# Mutational analysis of a nanobody against a bacterial formyltransferase family protein

The target is a bacterial formyltransferase family protein: MNTADPSRAIGASVLFAGLSDCPLIPWLREEGARVVQTEQRISKSDVVEGRFDFLVSYRYRHIVRREVLEEFPSRAVNLHASLLPWNRGADSNFWSFVDGTPKGVTLHYMDEGLDTGDIIAQRELHFDSERETLSSSYGKLQRTLMELFKENWHAVRRGTASRRRQPSGGSYHRTVDRRRLDYLLTQGWDTPVSVLEAYGVDRRN

The starting nanobody, numbered sequentially along its chain, is: DVQLQASGGGSVQAGGSLRLSCVASQNIFGFYNLGWYRQVPGSQRERVALILFGEKIYAGSVEGRFTISRDNAKNSIYLQMNNLKPEDSAVYYCRAFNDDSYWGQGTQVTVSS

Every structure and binding effect described here is predicted by computation rather than measured.

Step 1. The binder receives isoleucine in place of Phe31, a CDR1 residue with no persistent target contact. This mutation is a predicted improvement for binding, and the variant becomes the parent, the best design so far, on which mutations are made until another surpasses it. Ile31 also lacks a persistent partner, so contacts do not explain the gain.

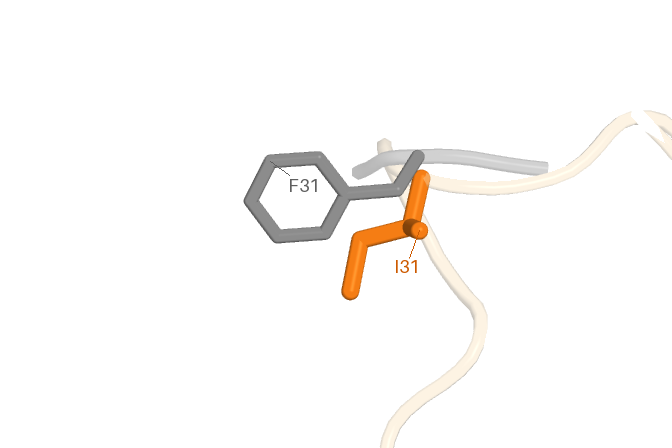
Isoleucine (orange) in place of Phe31 (gray), with no target residue (blue in other close-ups) near enough to draw. Only one of the repeated predictions is pictured each time, with dashes for its possible hydrogen bonds; only those that persist from model to model count as bonds in the text.

Step 2. Arginine in place of Leu52 is combined with valine in place of Phe97. The CDR2 leucine rests against target Asp46 and Phe52, the CDR3 phenylalanine against target Ser45 and Glu49. The modelled interface after these mutations is plausibly far less stable. No reliable binding arrangement emerges. A charge may suit the leucine's partly nonpolar site poorly, but either mutation could be responsible.

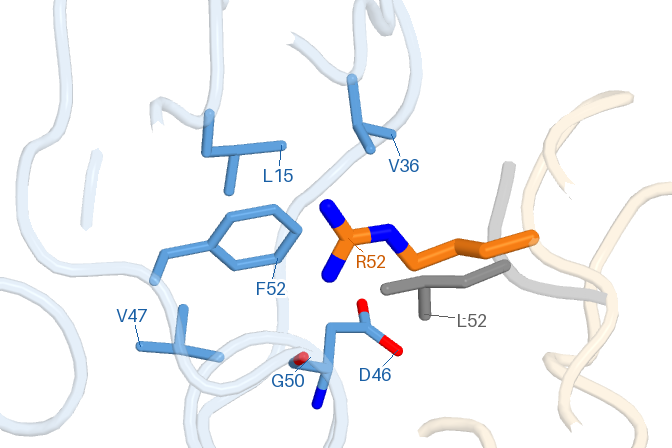
Arginine in place of Leu52, overlaid on the parent's pose near target Asp46 and Phe52.

Step 3. Leucine stands in place of Phe53, whose CDR2 ring touches target Leu15, Val36, Thr38, Gln40 and Asp46. With this mutation, the predicted association seems to deteriorate sharply. Leucine keeps target Val36, Thr38 and Asp46 but loses Leu15 and Gln40, suggesting that it is too small to cover this patch of strands and adjoining loop.

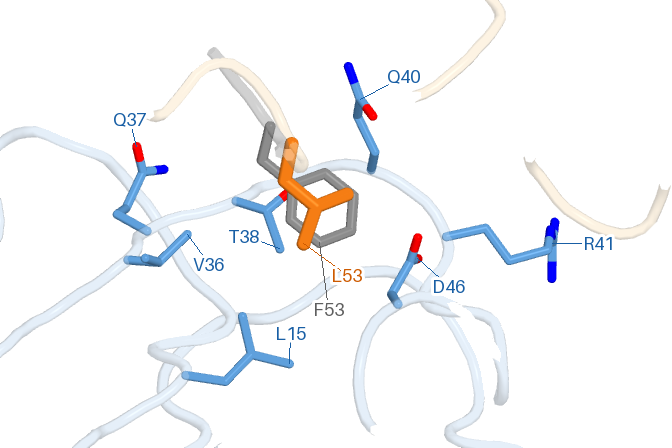
Leucine in place of Phe53, among target Leu15, Val36, Thr38, Gln40 and Asp46.

Step 4. CDR2 takes methionine in place of Glu55, which lies against target Val36. The variant's computed affinity decreases. Methionine touches the same valine and gains no partner, so the contacts leave the decline unexplained.

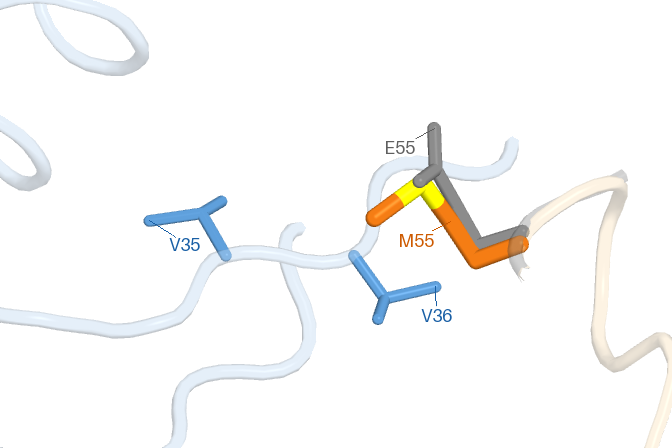
Methionine in place of Glu55, beside target Val35 and Val36.

Step 5. Valine in place of Phe97 now appears alone, removing the ring that covers target Ser45 and Glu49. Introduced into this binder, it is a large predicted setback for binding. The complex cannot be modelled with confidence, perhaps because short, branched valine cannot reach the target helix. This mutation could by itself account for step 2.

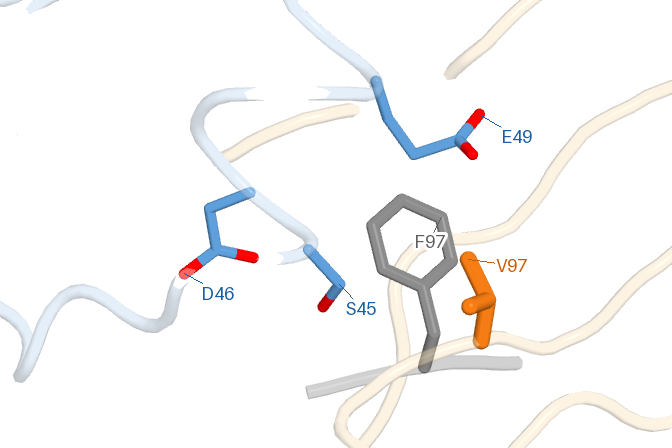
Valine in place of Phe97, with target Ser45, Asp46 and Glu49.

Step 6. Isoleucine in place of Phe53 accompanies tryptophan in place of Glu55. Both original residues touch target Val36, and the phenylalanine also covers the surrounding patch. The predicted interface is plausibly much less stable. Its geometry is too uncertain to assign contacts; loss of the phenylalanine is a likely cause given step 3, although the bulky tryptophan may contribute.

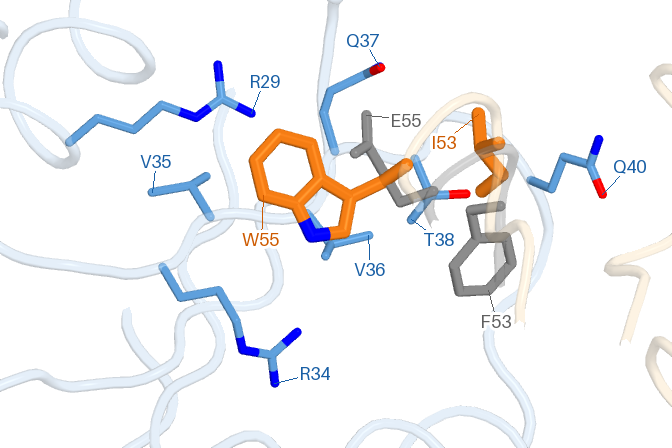
Isoleucine in place of Phe53 and tryptophan in place of Glu55, near target Arg34, Val36 and Thr38.

Step 7. The binder carries threonine in place of Glu55, which meets target Val36, and tyrosine in place of Phe97, which meets target Ser45 and Glu49. With these mutations, the modelled association seems to deteriorate greatly. No dependable placement is found. The added tyrosine hydroxyl may be hard to accommodate against the helix, but its effect is not isolated.

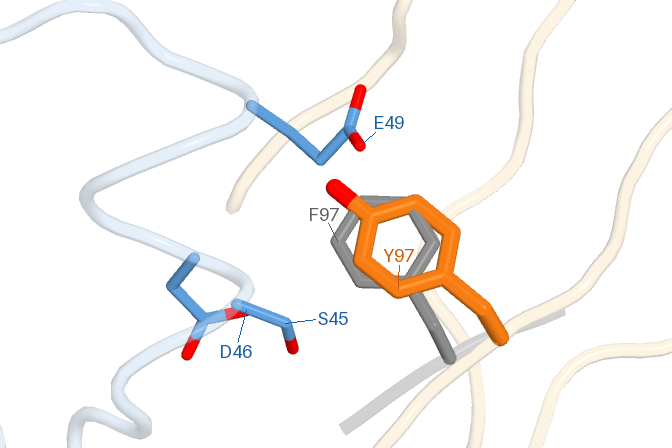
Tyrosine in place of Phe97, facing target Ser45, Asp46 and Glu49.

Step 8. CDR3 receives leucine in place of Phe97, the neighbor of target Ser45 and Glu49, and proline in place of Asp100, which has no lasting contact. The variant's predicted affinity increases, and both mutations enter the parent. Leu97 keeps both neighbors, while Pro100 gains none. Binder Asp99 now touches target Lys44 and hydrogen-bonds to its backbone, and the backbone hydrogen bond of binder Asn98 moves from target Ser43 to Ser45. Leucine's fit, proline's rigidity or both may seat the loop better.

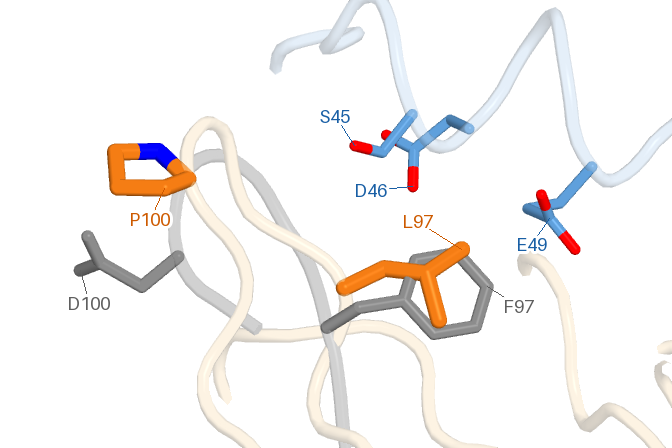
Leucine in place of Phe97 and proline in place of Asp100, with target Ser45, Asp46 and Glu49.

Step 9. Arginine in place of Gly30, which grazes target Gln40, is paired with methionine in place of Leu52, which contacts target Asp46 and Phe52. Together they are a predicted setback for binding. Binder Met52 retains both partners, Arg30 finds no steady one, and Tyr32 newly touches target Gln40. These contacts offer no clear explanation, although ordering a more flexible methionine may carry a cost.

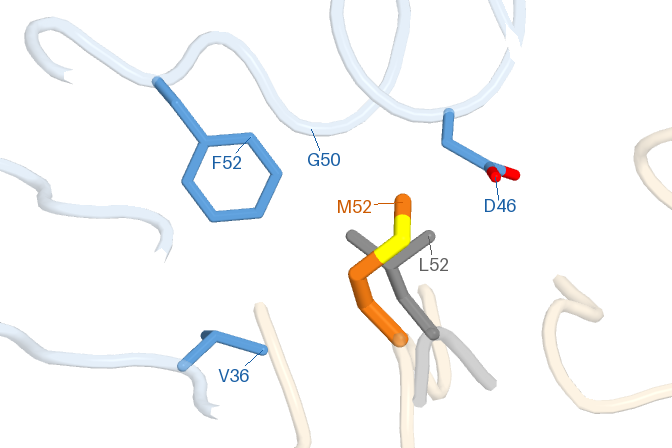
Methionine in place of Leu52, near target Val36, Asp46 and Phe52.

Step 10. Lysine stands in place of Arg95, which forms a salt bridge with target Glu49, and glutamate in place of Asn98, whose backbone bonds to target Ser45. The computed interface after both mutations is plausibly far less stable. Neither new residue holds a contact, and binder Asp99 loses its hydrogen bonds to the backbone of target Lys44 and Ser45. Positive charge alone apparently cannot replace arginine's longer, forked side chain, though the glutamate may share responsibility.

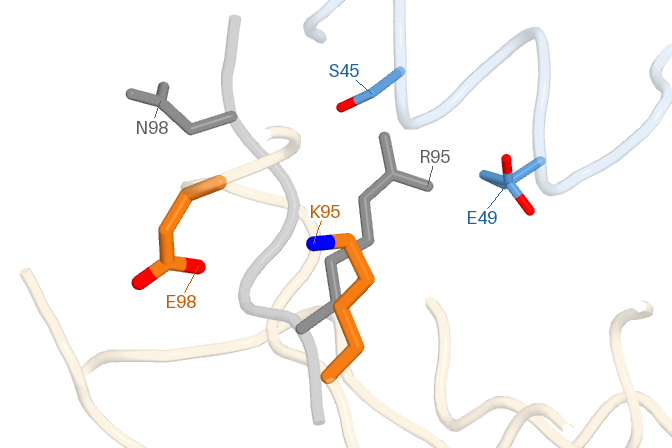
Lysine in place of Arg95 and glutamate in place of Asn98, with target Ser45 and Glu49.

Step 11. CDR2 takes valine in place of Leu52, which lies on target Asp46 and Phe52, and tyrosine in place of Phe53, which covers the patch around target Val36. The predicted association seems to deteriorate severely. The binder has no well-defined position. Valine may leave a gap, or the tyrosine hydroxyl may crowd the patch.

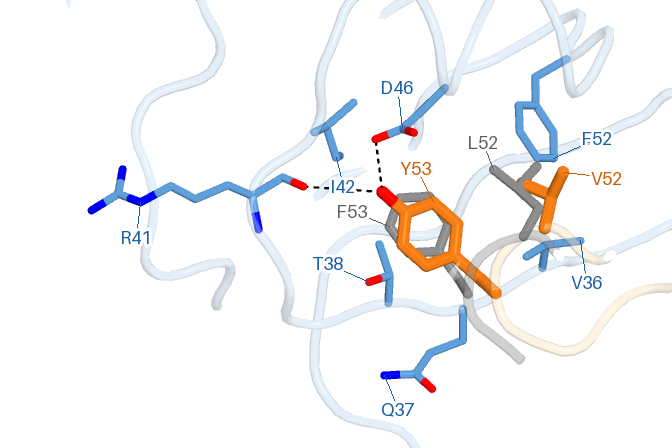
Valine in place of Leu52 and tyrosine in place of Phe53, near target Val36, Thr38, Asp46 and Phe52.

Step 12. Arginine in place of Leu50 comes with tyrosine in place of Glu55; the original residues touch target Glu49 and Val36, respectively. The variant's expected affinity decreases steeply. No trustworthy complex results. Arginine could in principle pair with target Glu49, but it may crowd binder Arg47 and Arg95, which already engage that residue. The tyrosine's share is unknown.

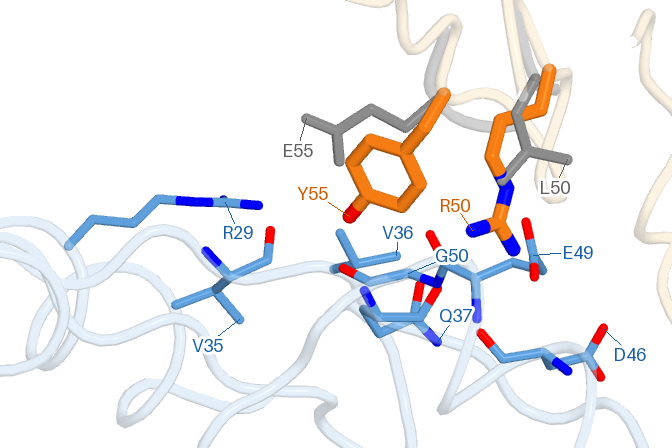
Arginine in place of Leu50 and tyrosine in place of Glu55, overlaid on the parent's pose near target Val36 and Glu49.

Step 13. Threonine in place of Phe53 alters the contact with the target strands, while phenylalanine in place of Leu97 restores the original neighbor of target Ser45 and Glu49. The pair is a major predicted setback for binding. New contacts cannot be assigned reliably. Since earlier designs accommodate Phe97, the small, polar threonine is the likelier cause.

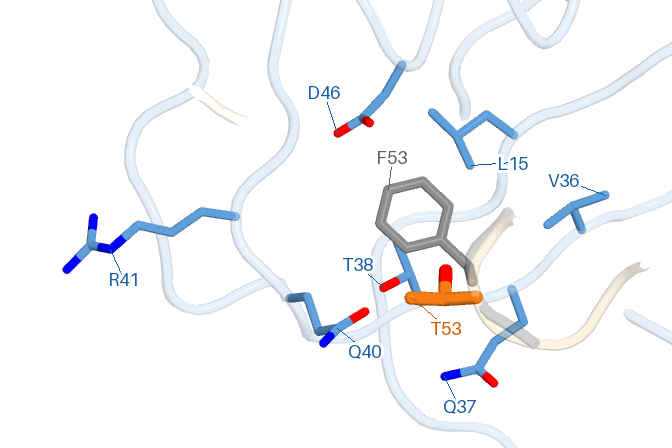
Threonine in place of Phe53, overlaid on the parent's pose among target Leu15, Val36 and Thr38.

Step 14. Alanine in place of Leu50 shortens a CDR2 side chain that leans on target Glu49. The modelled interface is plausibly much less stable. Alanine loses that contact, and a new salt bridge from binder Arg47 to the same glutamate does not compensate. The glutamate therefore appears to need nonpolar packing along its side chain as well as charged partners.

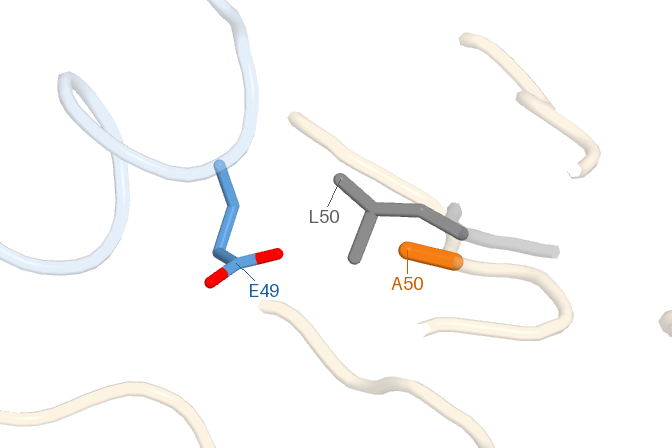
Alanine in place of Leu50, beside target Glu49.

Step 15. The binder has phenylalanine in place of Leu97, which contacts target Ser45 and Glu49, and aspartate in place of Ser101, which only brushes target Ser45. With these mutations, the computed association seems to deteriorate markedly. Both positions keep their contacts, but binder Asn98 loses its bond to target Ser45, and binder Asp99 releases target Lys44. These gains of step 8 vanish despite Pro100, suggesting that leucine helps position the loop, although the added charge may also disturb it.

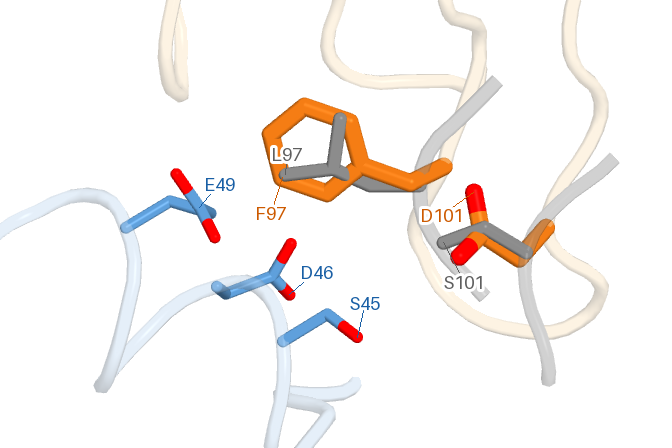
Phenylalanine in place of Leu97 and aspartate in place of Ser101, with target Ser45, Asp46 and Glu49.

Step 16. Methionine in place of Glu55, the neighbor of target Val36, is combined with aspartate in place of Asn98, whose backbone bonds to target Ser45. The variant's predicted affinity increases, and it becomes the parent. Met55 touches target Arg34 as well as Val36, Asp98 preserves the backbone bond, and binder Arg47 gains a salt bridge to target Glu49. Methionine alone is unfavorable in step 4, so the gain may reflect the altered background or the aspartate, perhaps through attraction to nearby target Arg41.

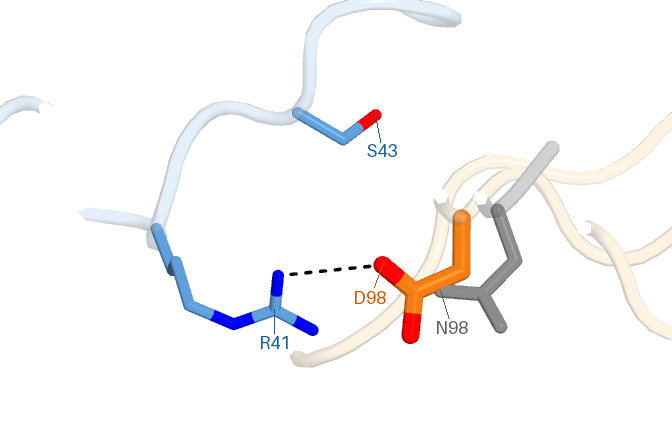
Aspartate in place of Asn98, near target Arg41 and Ser43.

Step 17. Asparagine appears both in place of Gly30, which skims target Gln40, and in place of Pro100, which has no steady partner. Introduced together, the mutations are a predicted setback for binding. Neither asparagine adds a contact, while binder Asp99 loses its packing against target Ser43 and Lys44 and its bond to the Ser45 backbone. Proline may thus brace its neighbor, though it is not tested alone.

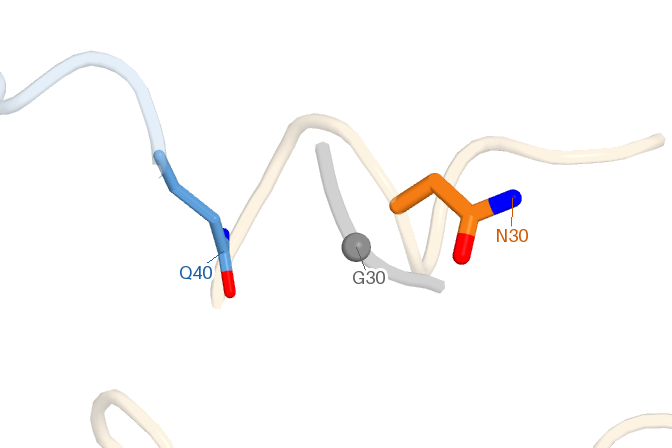
Asparagine in place of Gly30, beside target Gln40.

Step 18. Tryptophan in place of Gly30, at the margin of target Gln40, accompanies glutamate in place of Asp98, whose backbone bonds to target Ser45. The predicted interface is plausibly far less stable. Trp30 makes no lasting contact and Glu98 keeps the bond, so contacts do not explain the loss. CDR1 may need glycine's flexibility, or the longer acid may place its charge less favorably.

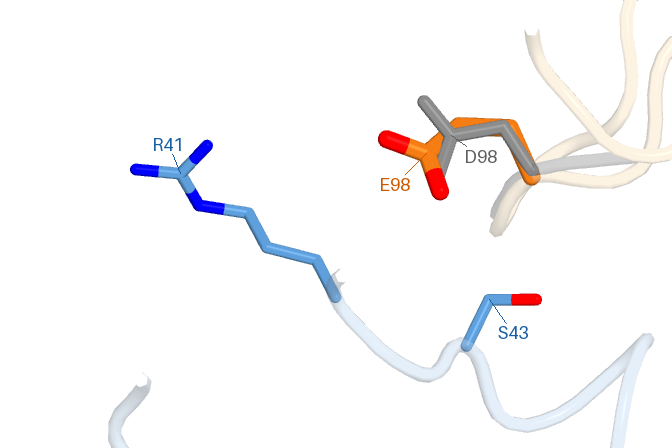
Glutamate in place of Asp98, near target Arg41 and Ser43.

The best design is that of step 16, carrying Ile31, Met55, Leu97, Asp98 and Pro100. Its interface is confidently modelled, and its predicted binding is far better than that of the starting nanobody. Its sequence is: DVQLQASGGGSVQAGGSLRLSCVASQNIFGIYNLGWYRQVPGSQRERVALILFGMKIYAGSVEGRFTISRDNAKNSIYLQMNNLKPEDSAVYYCRALDDPSYWGQGTQVTVSS

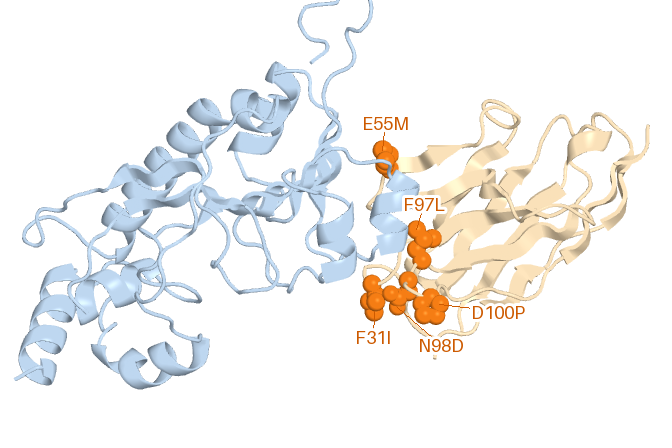
The final complex, with the target pale blue, the binder pale orange and the mutated side chains as orange spheres.

The predictions favor a binder that surrounds Glu49 on the target helix with both polar and nonpolar groups: salt bridges from Arg47 and Arg95, a hydrogen bond from Tyr37, and packing from Leu50 and Leu97. Target Asp46 takes a hydrogen bond from binder Asn33 and lies against binder Leu52 and Phe53, whose ring extends across the neighboring strands. In CDR3, the favored combination is aspartate at 98 and proline at 100, with Asp99 held against target Ser43 to Ser45. Isoleucine at binder position 31 helps without a direct contact, whereas methionine at 55 is favored only in combination.

The predictions argue most directly against shrinking binder Leu50 to alanine, Phe53 to leucine or residue 97 to valine. Paired mutations also caution, less conclusively, against replacing binder Gly30, Leu52 or Arg95, and against glutamate at 98.